The starting design was a 126-residue nanobody that sat across helices, strands and loops of a DUF1064 domain-containing protein. All structures and binding outcomes described here were computed, not measured.

Target sequence: MNQTEARYAEHLAALERAGKIVGWDYEGLKLRLADKTFYTPDFLVIRASGVVELHEVKGHWEDDARVKIKVAAKQKPWFTFVAVKPGKRGEWEVERF

Starting nanobody: QVQLVETGGGLVQPGGSLRLSCTASGFPFSKAVMRWVRQAPGKGLEWLSGISRKGDLTTYADSVKGRFTISRDNAKNTLYLQMNSLQPDDTAVYFCAALNILIKISPGVIEFYFYWGQGTQVTVSS

Backbone model:
């Protein structure tokens, strides 16, 4: 776990304490995208609505990382895939797929 | 059926230490995210600490960070809370809580269950 992921875990813990999410786990779901090709999103998040989100923390943007997220989102449309990155004022910038 | 049983509470002097245990049965402990929560006299529930299924990520409320340590032993179905440097305002009933998540990938149905223990009293007093 890198420092940015640890900071996001603290953010998720705060959201849980505030009742804004039901719960969350670190690397809680490993997805098979193809034969011998796997993707484990950084965080599993359960919204109060019951929607399951899979969050990827991006400290550095790479085009290859987006490929796995886009493939996963198309294969598993019942999950919401989200990439998050630190914003300038301590907020989190969010991209949904 | 499902049981979470907290033990290790008691009376301790300020500055002392206690280790709480929470023994689980009736569900797959290793697949549950675990939490410690407390309730002080006349107050609401206070979330204290969380730990991932594998035990490789821990989080803490600011009020206990640096003094309390959450851990788990999945082979023994037991959750722990090591409490150091205890002060009178740590006096509370301490509960363990479990969130068991069952994901059915197709059609994407999620089932999740909350389980709570009965609590164990911790009293910090001279």
């Amino acid at each position: 776990m890198n420092q940015t992921e640890a900071r996001y875990a603290e953010h998720l813990a705060a959201l849980e304490r505030a009742g804004k999410i039901v719960g969350w786990d670190y690397e809680g779901l490993k997805l098979r995208l193809a034969d011998k090709t796997f993707y484990t999103p950084d965080f599993l998040v359960i919204r109060a609505s019951g929607v399951v989100e899979l969050h990827e923390v991006k400290g550095h943007w790479e085009d290859d990382a987006r490929v796995k997220i886009k493939v996963a989102a198309k294969q598993k449309p019942w999950f919401t895939f989200v990439a998050v990155k630190p914003g300038k004022r301590g907020e989190w910038e969010v991209e949904r797929f | 059926q499902v049981q979470l049983v907290e033990t290790g509470g008691g009376l301790v002097q300020p500055g002392g230490s206690l280790r709480l245990s929470c023994t689980a049965s009736g569900f797959p402990f290793s697949k549950a995210v675990m939490r410690w929560v407390r309730q002080a006299p006349g107050k609401g529930l206070e979330w204290l600490s969380g730990i991932s299924r594998k035990g490789d990520l821990t989080t803490y409320a600011d009020s206990v960070k640096g003094r309390f340590t959450i851990s788990r032993d999945n082979a023994k179905n037991t959750l722990y809370l090591q409490m150091n440097s205890l002060q009178p305002d740590d006096t509370a009933v301490y509960f363990c809580a479990a969130l068991n998540i069952l994901i059915k990938i197709s059609p994407g149905v999620i089932e999740f269950y909350f389980y709570w223990g009965q609590g164990t009293q911790v009293t910090v007093s001279s």

Residues are numbered sequentially along each chain, not by an antibody scheme. The binder's CDR2 lay against the target's Trp24, Asp25 and Tyr26 and a neighbouring helix, while Arg35 of CDR1 paired with the target's Glu16. CDR3 spread its isoleucines and phenylalanines over a largely hydrophobic target surface that included Val22, Leu29, Ile46 and Phe79.

## Variant 1: Ser52Gln

We begin in CDR2, where the binder's Ser52, which only grazed the target's Asp25, became glutamine. By the model, this variant was less likely to bind than the starting design. No reliable pose emerged, so we can only infer that the longer side chain lacked room.

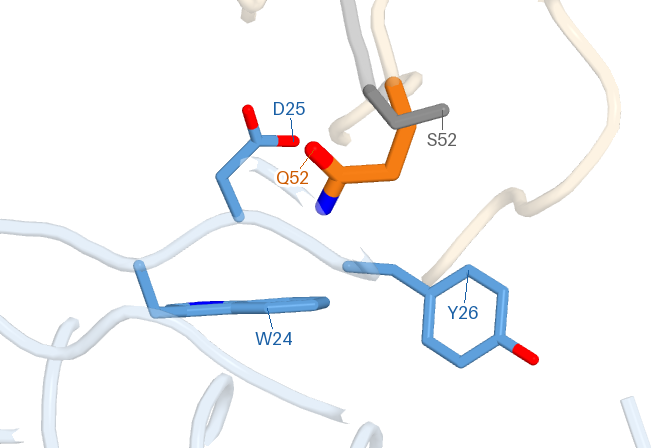
Ser52Gln near the target's Trp24, Asp25 and Tyr26, with the old side chain gray, the new one orange and target residues blue. The close-ups each come from a single predicted structure, whose polar contacts are dashed; the text goes by what most predictions agree on, which may be fewer bonds.

## Variant 2: Ser52Lys and Phe112Ala

The same serine became lysine, and CDR3's Phe112, which rested on the target's Val22 and Ile46, became alanine. The model judged the pair less likely to bind and could not place it with confidence. Crowding at 52 or lost hydrophobic contact at 112 could each have been responsible.

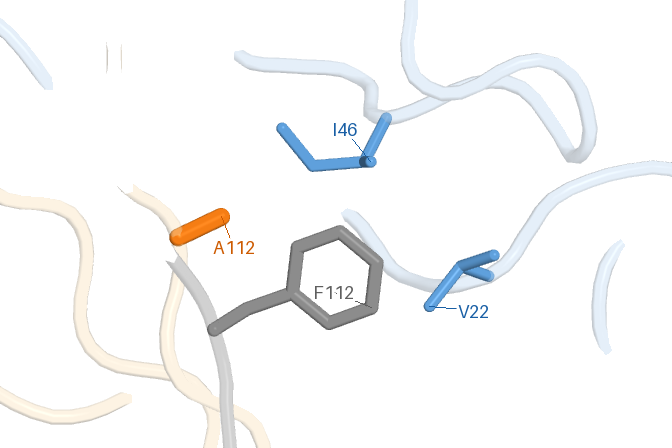
Phe112Ala beside the target's Val22 and Ile46.

## Variant 3: Arg53Tyr

Consider the binder's Arg53, here replaced by tyrosine. This CDR2 residue lay against the target's Asp25, forming a salt bridge and a backbone hydrogen bond with it, and also hydrogen-bonded to the backbone of the target's Gly28. Binding became less likely, by the model, and the pose was uncertain. Tyrosine has no positive charge to offer an aspartate, which probably mattered.

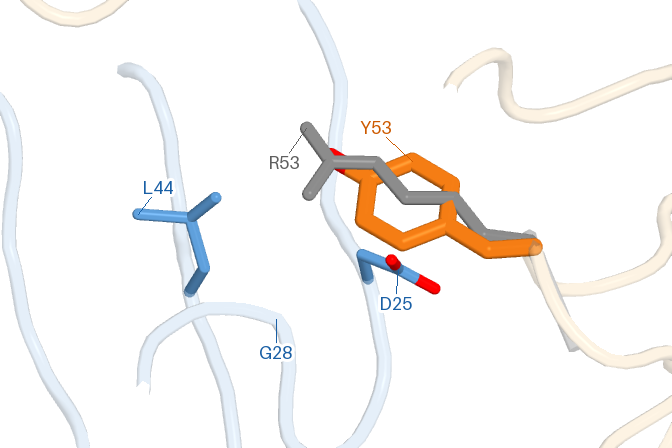
Arg53Tyr laid onto the earlier pose, with the target's Asp25, Gly28 and Leu44.

## Variant 4: Ile103Thr

In CDR3, threonine replaced Ile103, which nestled among the target's Leu29, Leu44 and Phe79. The variant came out less likely to bind in the model, with no dependable placement. A smaller side chain bearing a hydroxyl presumably suited those oily neighbours poorly.

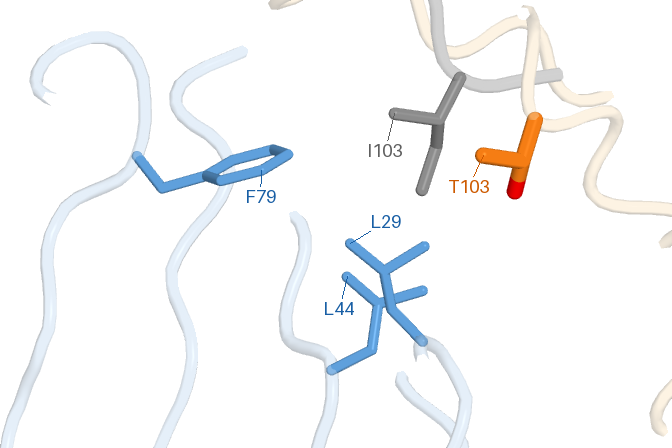
Ile103Thr among the target's Leu29, Leu44 and Phe79.

## Variant 5: Thr59Ser

This edit removed a methyl group from CDR2's Thr59, which touched the target's Ala9, Ala13 and Trp24. The model found binding less likely and settled on no clear pose. That methyl may have helped fill the space between the helix and the tryptophan.

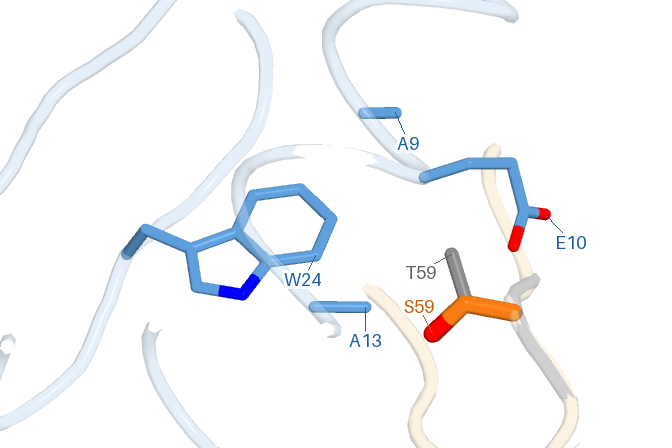
Thr59Ser laid onto the earlier pose, with the target's Ala9, Glu10, Ala13 and Trp24.

## Variant 6: Asp56Asn

Asp56 of CDR2, which leaned on the target's Tyr26 close to its Glu27, became asparagine. By the model, this variant was more likely to bind, and it became the current lead. Asn56 kept the Tyr26 contact. The likely gain was electrostatic: an amide of nearly the same shape removed the repulsion between two negative charges. The edit was carried forward.

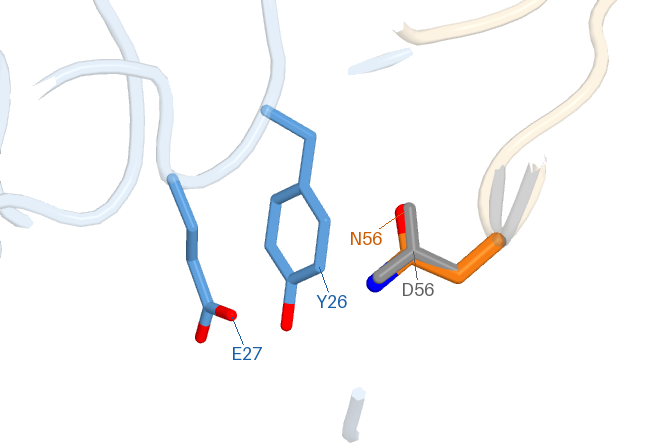
Asp56Asn beside the target's Tyr26 and Glu27.

## Variant 7: Ser52His and Phe112Val

In the current lead, Ser52 brushed the target's Asp25 and Tyr26, and Phe112 still covered its Val22 and Ile46. They became histidine and valine, respectively. The model rated this variant far less likely to bind and gave no trustworthy pose. Added bulk in CDR2, reduced bulk in CDR3, or both may have spoiled the fit.

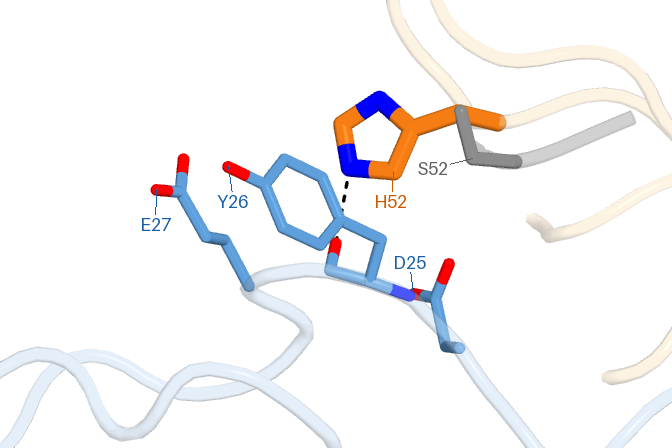
Ser52His near the target's Asp25, Tyr26 and Glu27.

## Variant 8: Leu57Thr

Threonine replaced CDR2's Leu57, which sat among the target's Met1, Ala9, Trp24 and Tyr26. Compared with the current lead, the variant was predicted to be less likely to bind. Its placement was unresolved, but a shorter, more polar residue would plausibly fill this hydrophobic site less well.

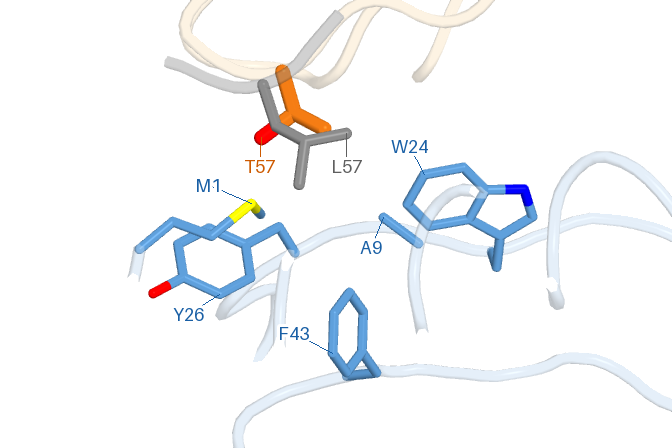
Leu57Thr with the target's Met1, Ala9, Trp24 and Tyr26.

## Variant 9: Arg35Asn and Ile103Val

Here asparagine replaced the binder's Arg35, which formed a salt bridge with the target's Glu16 and a hydrogen bond to its Trp24 backbone. Valine replaced Ile103, which in the current lead touched the target's Leu29. Binding was far less likely, by the model, with no convincing pose. One edit removed a charge and the other trimmed hydrophobic surface, and we cannot separate their effects.

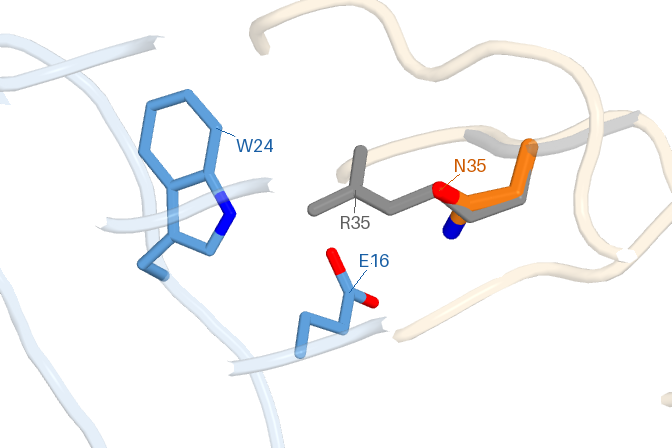
Arg35Asn laid onto the earlier pose, with the target's Glu16 and Trp24.

## Variant 10: Arg53Asn and Leu57Ser

Two CDR2 residues changed together: Arg53, partner of the target's Asp25 and Gly28, and Leu57, seated by its Trp24 and Tyr26. The resulting variant was far less likely to bind, according to the model, and could not be placed reliably. Losing the salt bridge and the hydrophobic filling probably both contributed, in keeping with the single edits at these positions.

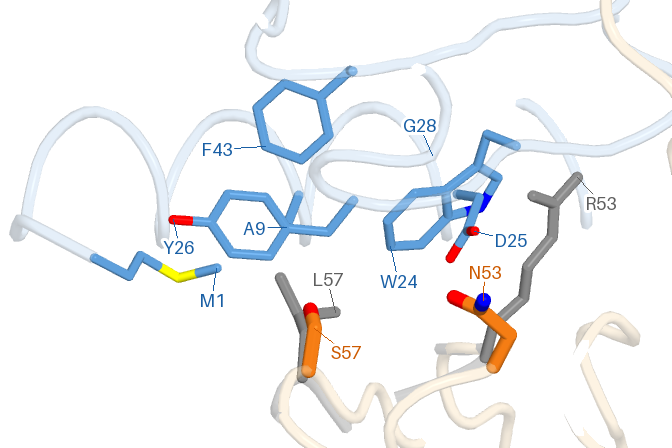
Arg53Asn and Leu57Ser laid onto the earlier pose, with target residues including Trp24, Asp25, Tyr26 and Gly28.

## Variant 11: Arg35Glu and Ile105Val

The binder's Arg35, opposite the target's Glu16, became glutamate. CDR3's Ile105, which contacted the target's Leu29, Leu31 and Lys76, became valine. The model made this combination far less likely to bind and left its pose in doubt. Repulsion between two glutamates is a natural suspect, though the shorter valine may have shared the blame.

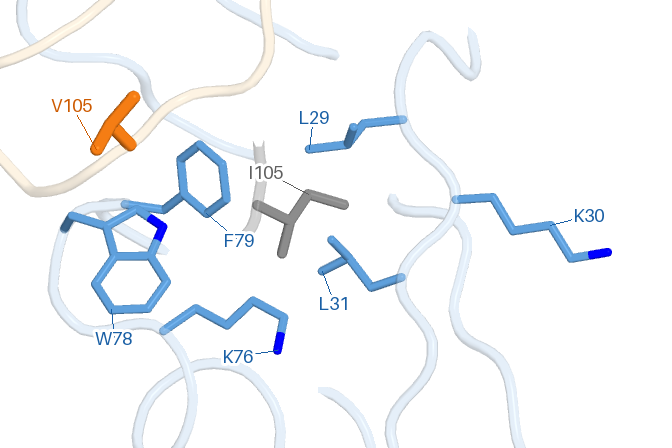
Ile105Val laid onto the earlier pose, with target residues including Leu29, Leu31, Lys76 and Trp78.

## Variant 12: Leu57Phe

Now phenylalanine took the place of the binder's Leu57 among the target's Met1, Ala9, Trp24 and Tyr26. By the model, it left the nanobody less likely to bind than the current lead. Without a firm pose, there were no contacts to explain why another hydrophobic residue fell short.

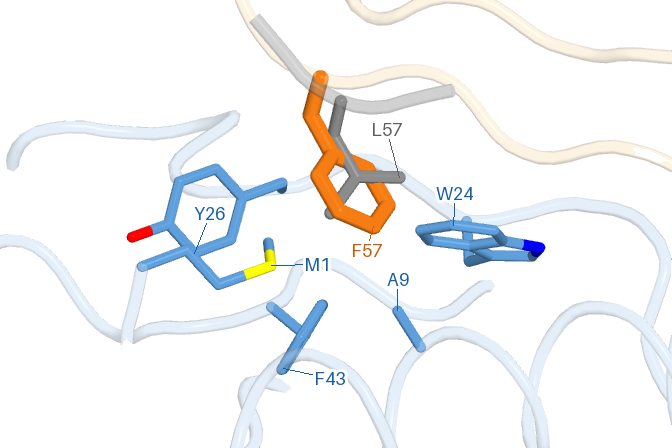
Leu57Phe with the target's Met1, Ala9, Trp24, Tyr26 and Phe43.

## Variant 13: Leu57Phe and Pro107Ser

The same edit at Leu57 was combined with serine in place of Pro107, a CDR3 residue with no consistent target contact. This variant was far more likely to bind, by the model, and became the current lead, carrying both edits forward.

Phe57 met the same target residues as leucine had, and Ser107 just brushed the target's Trp78. Elsewhere, the binder's Leu99 and Ile103 gained contacts with the target's Val22 and Val52, respectively, while its Thr59 lost the target's Ala13.

Notice that only Pro107Ser separated this variant from the previous one. Removing proline's backbone constraint may have let CDR3 settle more closely. Serine was never tried with Leu57, so we cannot say whether phenylalanine added anything.

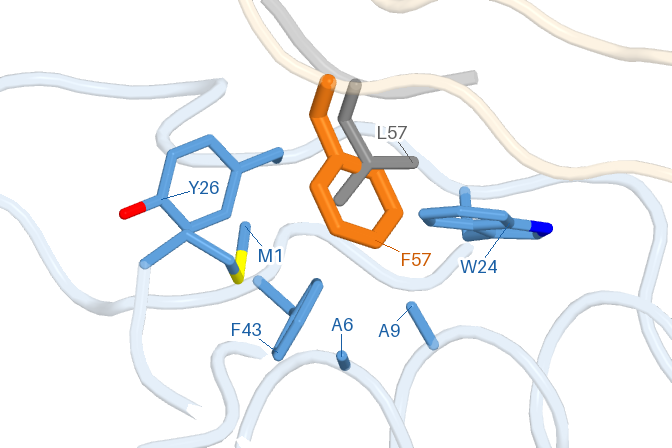
Leu57Phe with the target's Met1, Ala6, Ala9, Trp24, Tyr26 and Phe43.

## Variant 14: Ser107Leu

The binder's new Ser107, in light contact with the target's Trp78, became leucine. Against the current lead, the model found this far less likely to bind.

Leu107 made no lasting contact. The contacts just gained by Leu99 and Ile103 disappeared, the binder's Ile110 traded the target's Ile46 for Phe79, and Thr59 regained the target's Ala13. Position 107 therefore seemed to act through the loop's arrangement, with small, polar serine suiting it better than leucine or proline.

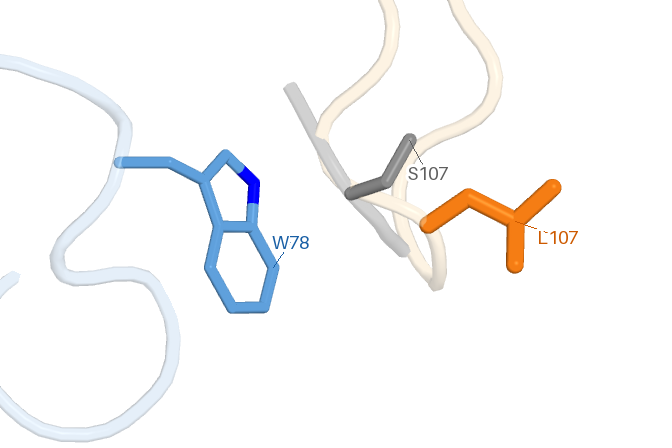
Ser107Leu near the target's Trp78.

## Variant 15: Gly108Glu

Next door in CDR3, glutamate replaced Gly108, which skimmed the target's Trp78 and Phe79. Binding was predicted to be far less likely, and no pose was secure. The loop may have needed glycine's backbone freedom, or had no room for a charged side chain beside those rings.

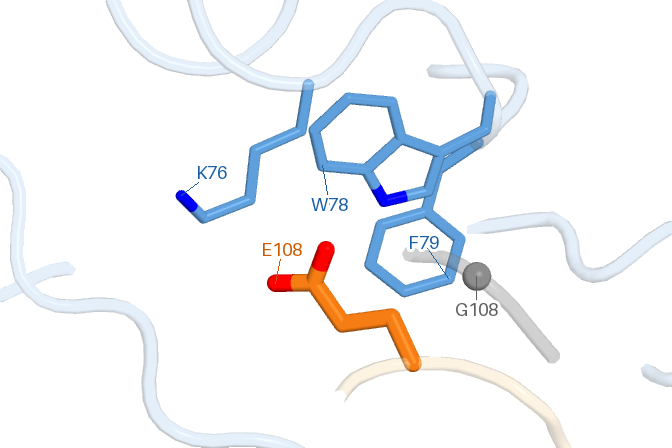
Gly108Glu laid onto the earlier pose, with the target's Lys76, Trp78 and Phe79.

## Variant 16: Arg35Tyr and Phe57Glu

Tyrosine replaced the binder's Arg35, partner of the target's Glu16, and glutamate replaced Phe57 in the site by the target's Trp24 and Tyr26. The model judged the result far less likely to bind.

The nanobody adopted a different pose, with Tyr35 lying against the target's Trp78 and hydrogen-bonding to its backbone, and Glu57 forming a salt bridge with the target's Arg47. These new contacts apparently did not make up for the original ones.

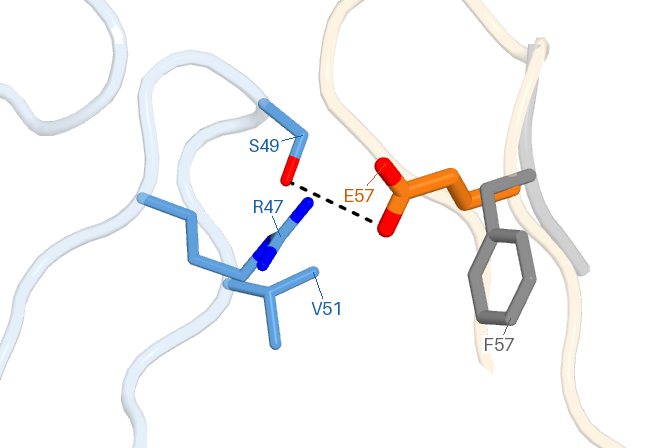
Phe57Glu with the old binder laid onto the new pose, near the target's Arg47, Ser49 and Val51.

## Variant 17: Ser106Phe

CDR3's Ser106, which only just reached the target's Trp78, became phenylalanine. By the model, the variant was far less likely to bind. The ring still only grazed Trp78, and the neighbouring Ile105 lost the target's Leu31. The extra bulk may have disturbed the loop without adding useful contact.

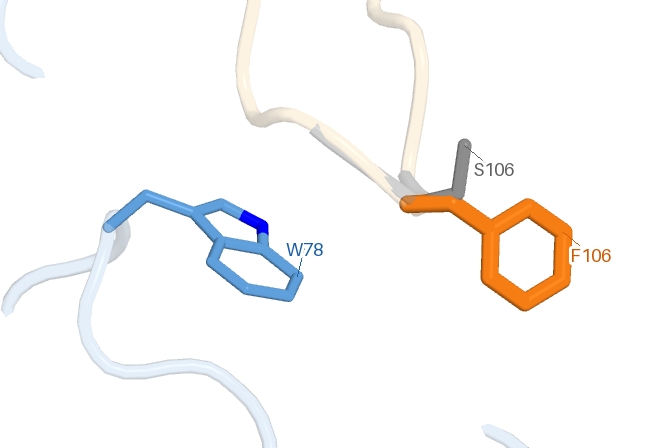
Ser106Phe beside the target's Trp78.

## Variant 18: Asn100His

Histidine replaced Asn100, a CDR3 residue with no persistent contact with the target. The model rated this variant more likely to bind, and it became the current lead. His100 made no stable contact either, so the contacts did not explain the gain.

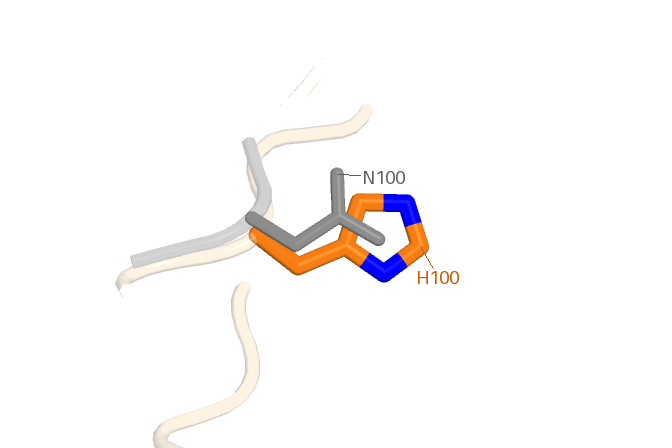
Asn100His, with no target residue close enough to be drawn.

## The resulting design and what the target wants

Variant 18 was the best design overall, carrying Asp56Asn, Leu57Phe, Asn100His and Pro107Ser. By the model, it was far more likely to bind than the starting design, although confidence in its predicted interface was only moderate.

Final nanobody: QVQLVETGGGLVQPGGSLRLSCTASGFPFSKAVMRWVRQAPGKGLEWLSGISRKGNFTTYADSVKGRFTISRDNAKNTLYLQMNSLQPDDTAVYFCAALHILIKISSGVIEFYFYWGQGTQVTVSS

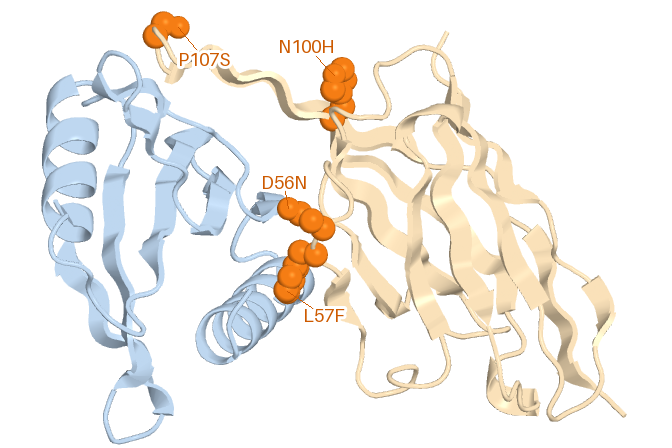
The whole final complex, with the target pale blue, the binder pale orange and side chains that differ from the start as orange spheres.

So what should we take away? The predictions favored arginines at binder positions 35 and 53, facing the target's Glu16 and Asp25, though position 35 was never edited alone. They preferred neutral asparagine at 56, near the target's Glu27, and threonine at 59, against its Trp24. Position 57 called for a sizeable hydrophobic residue, with phenylalanine succeeding only alongside Ser107.

In CDR3, the favored design laid Leu99, Ile101, Ile103, Ile105, Ile110, Phe112 and Phe114 over the target's hydrophobic surface; of these, only Ile103 was tested by itself. The predictions also favored serines at 106 and 107, glycine at 108 and histidine at 100, even though these residues hardly met the target, if at all.

They argued against enlarging the binder's Ser52, placing negative charge near the target's glutamates, swapping hydrophobic contacts for smaller polar residues, and adding bulk at binder positions 106 to 108.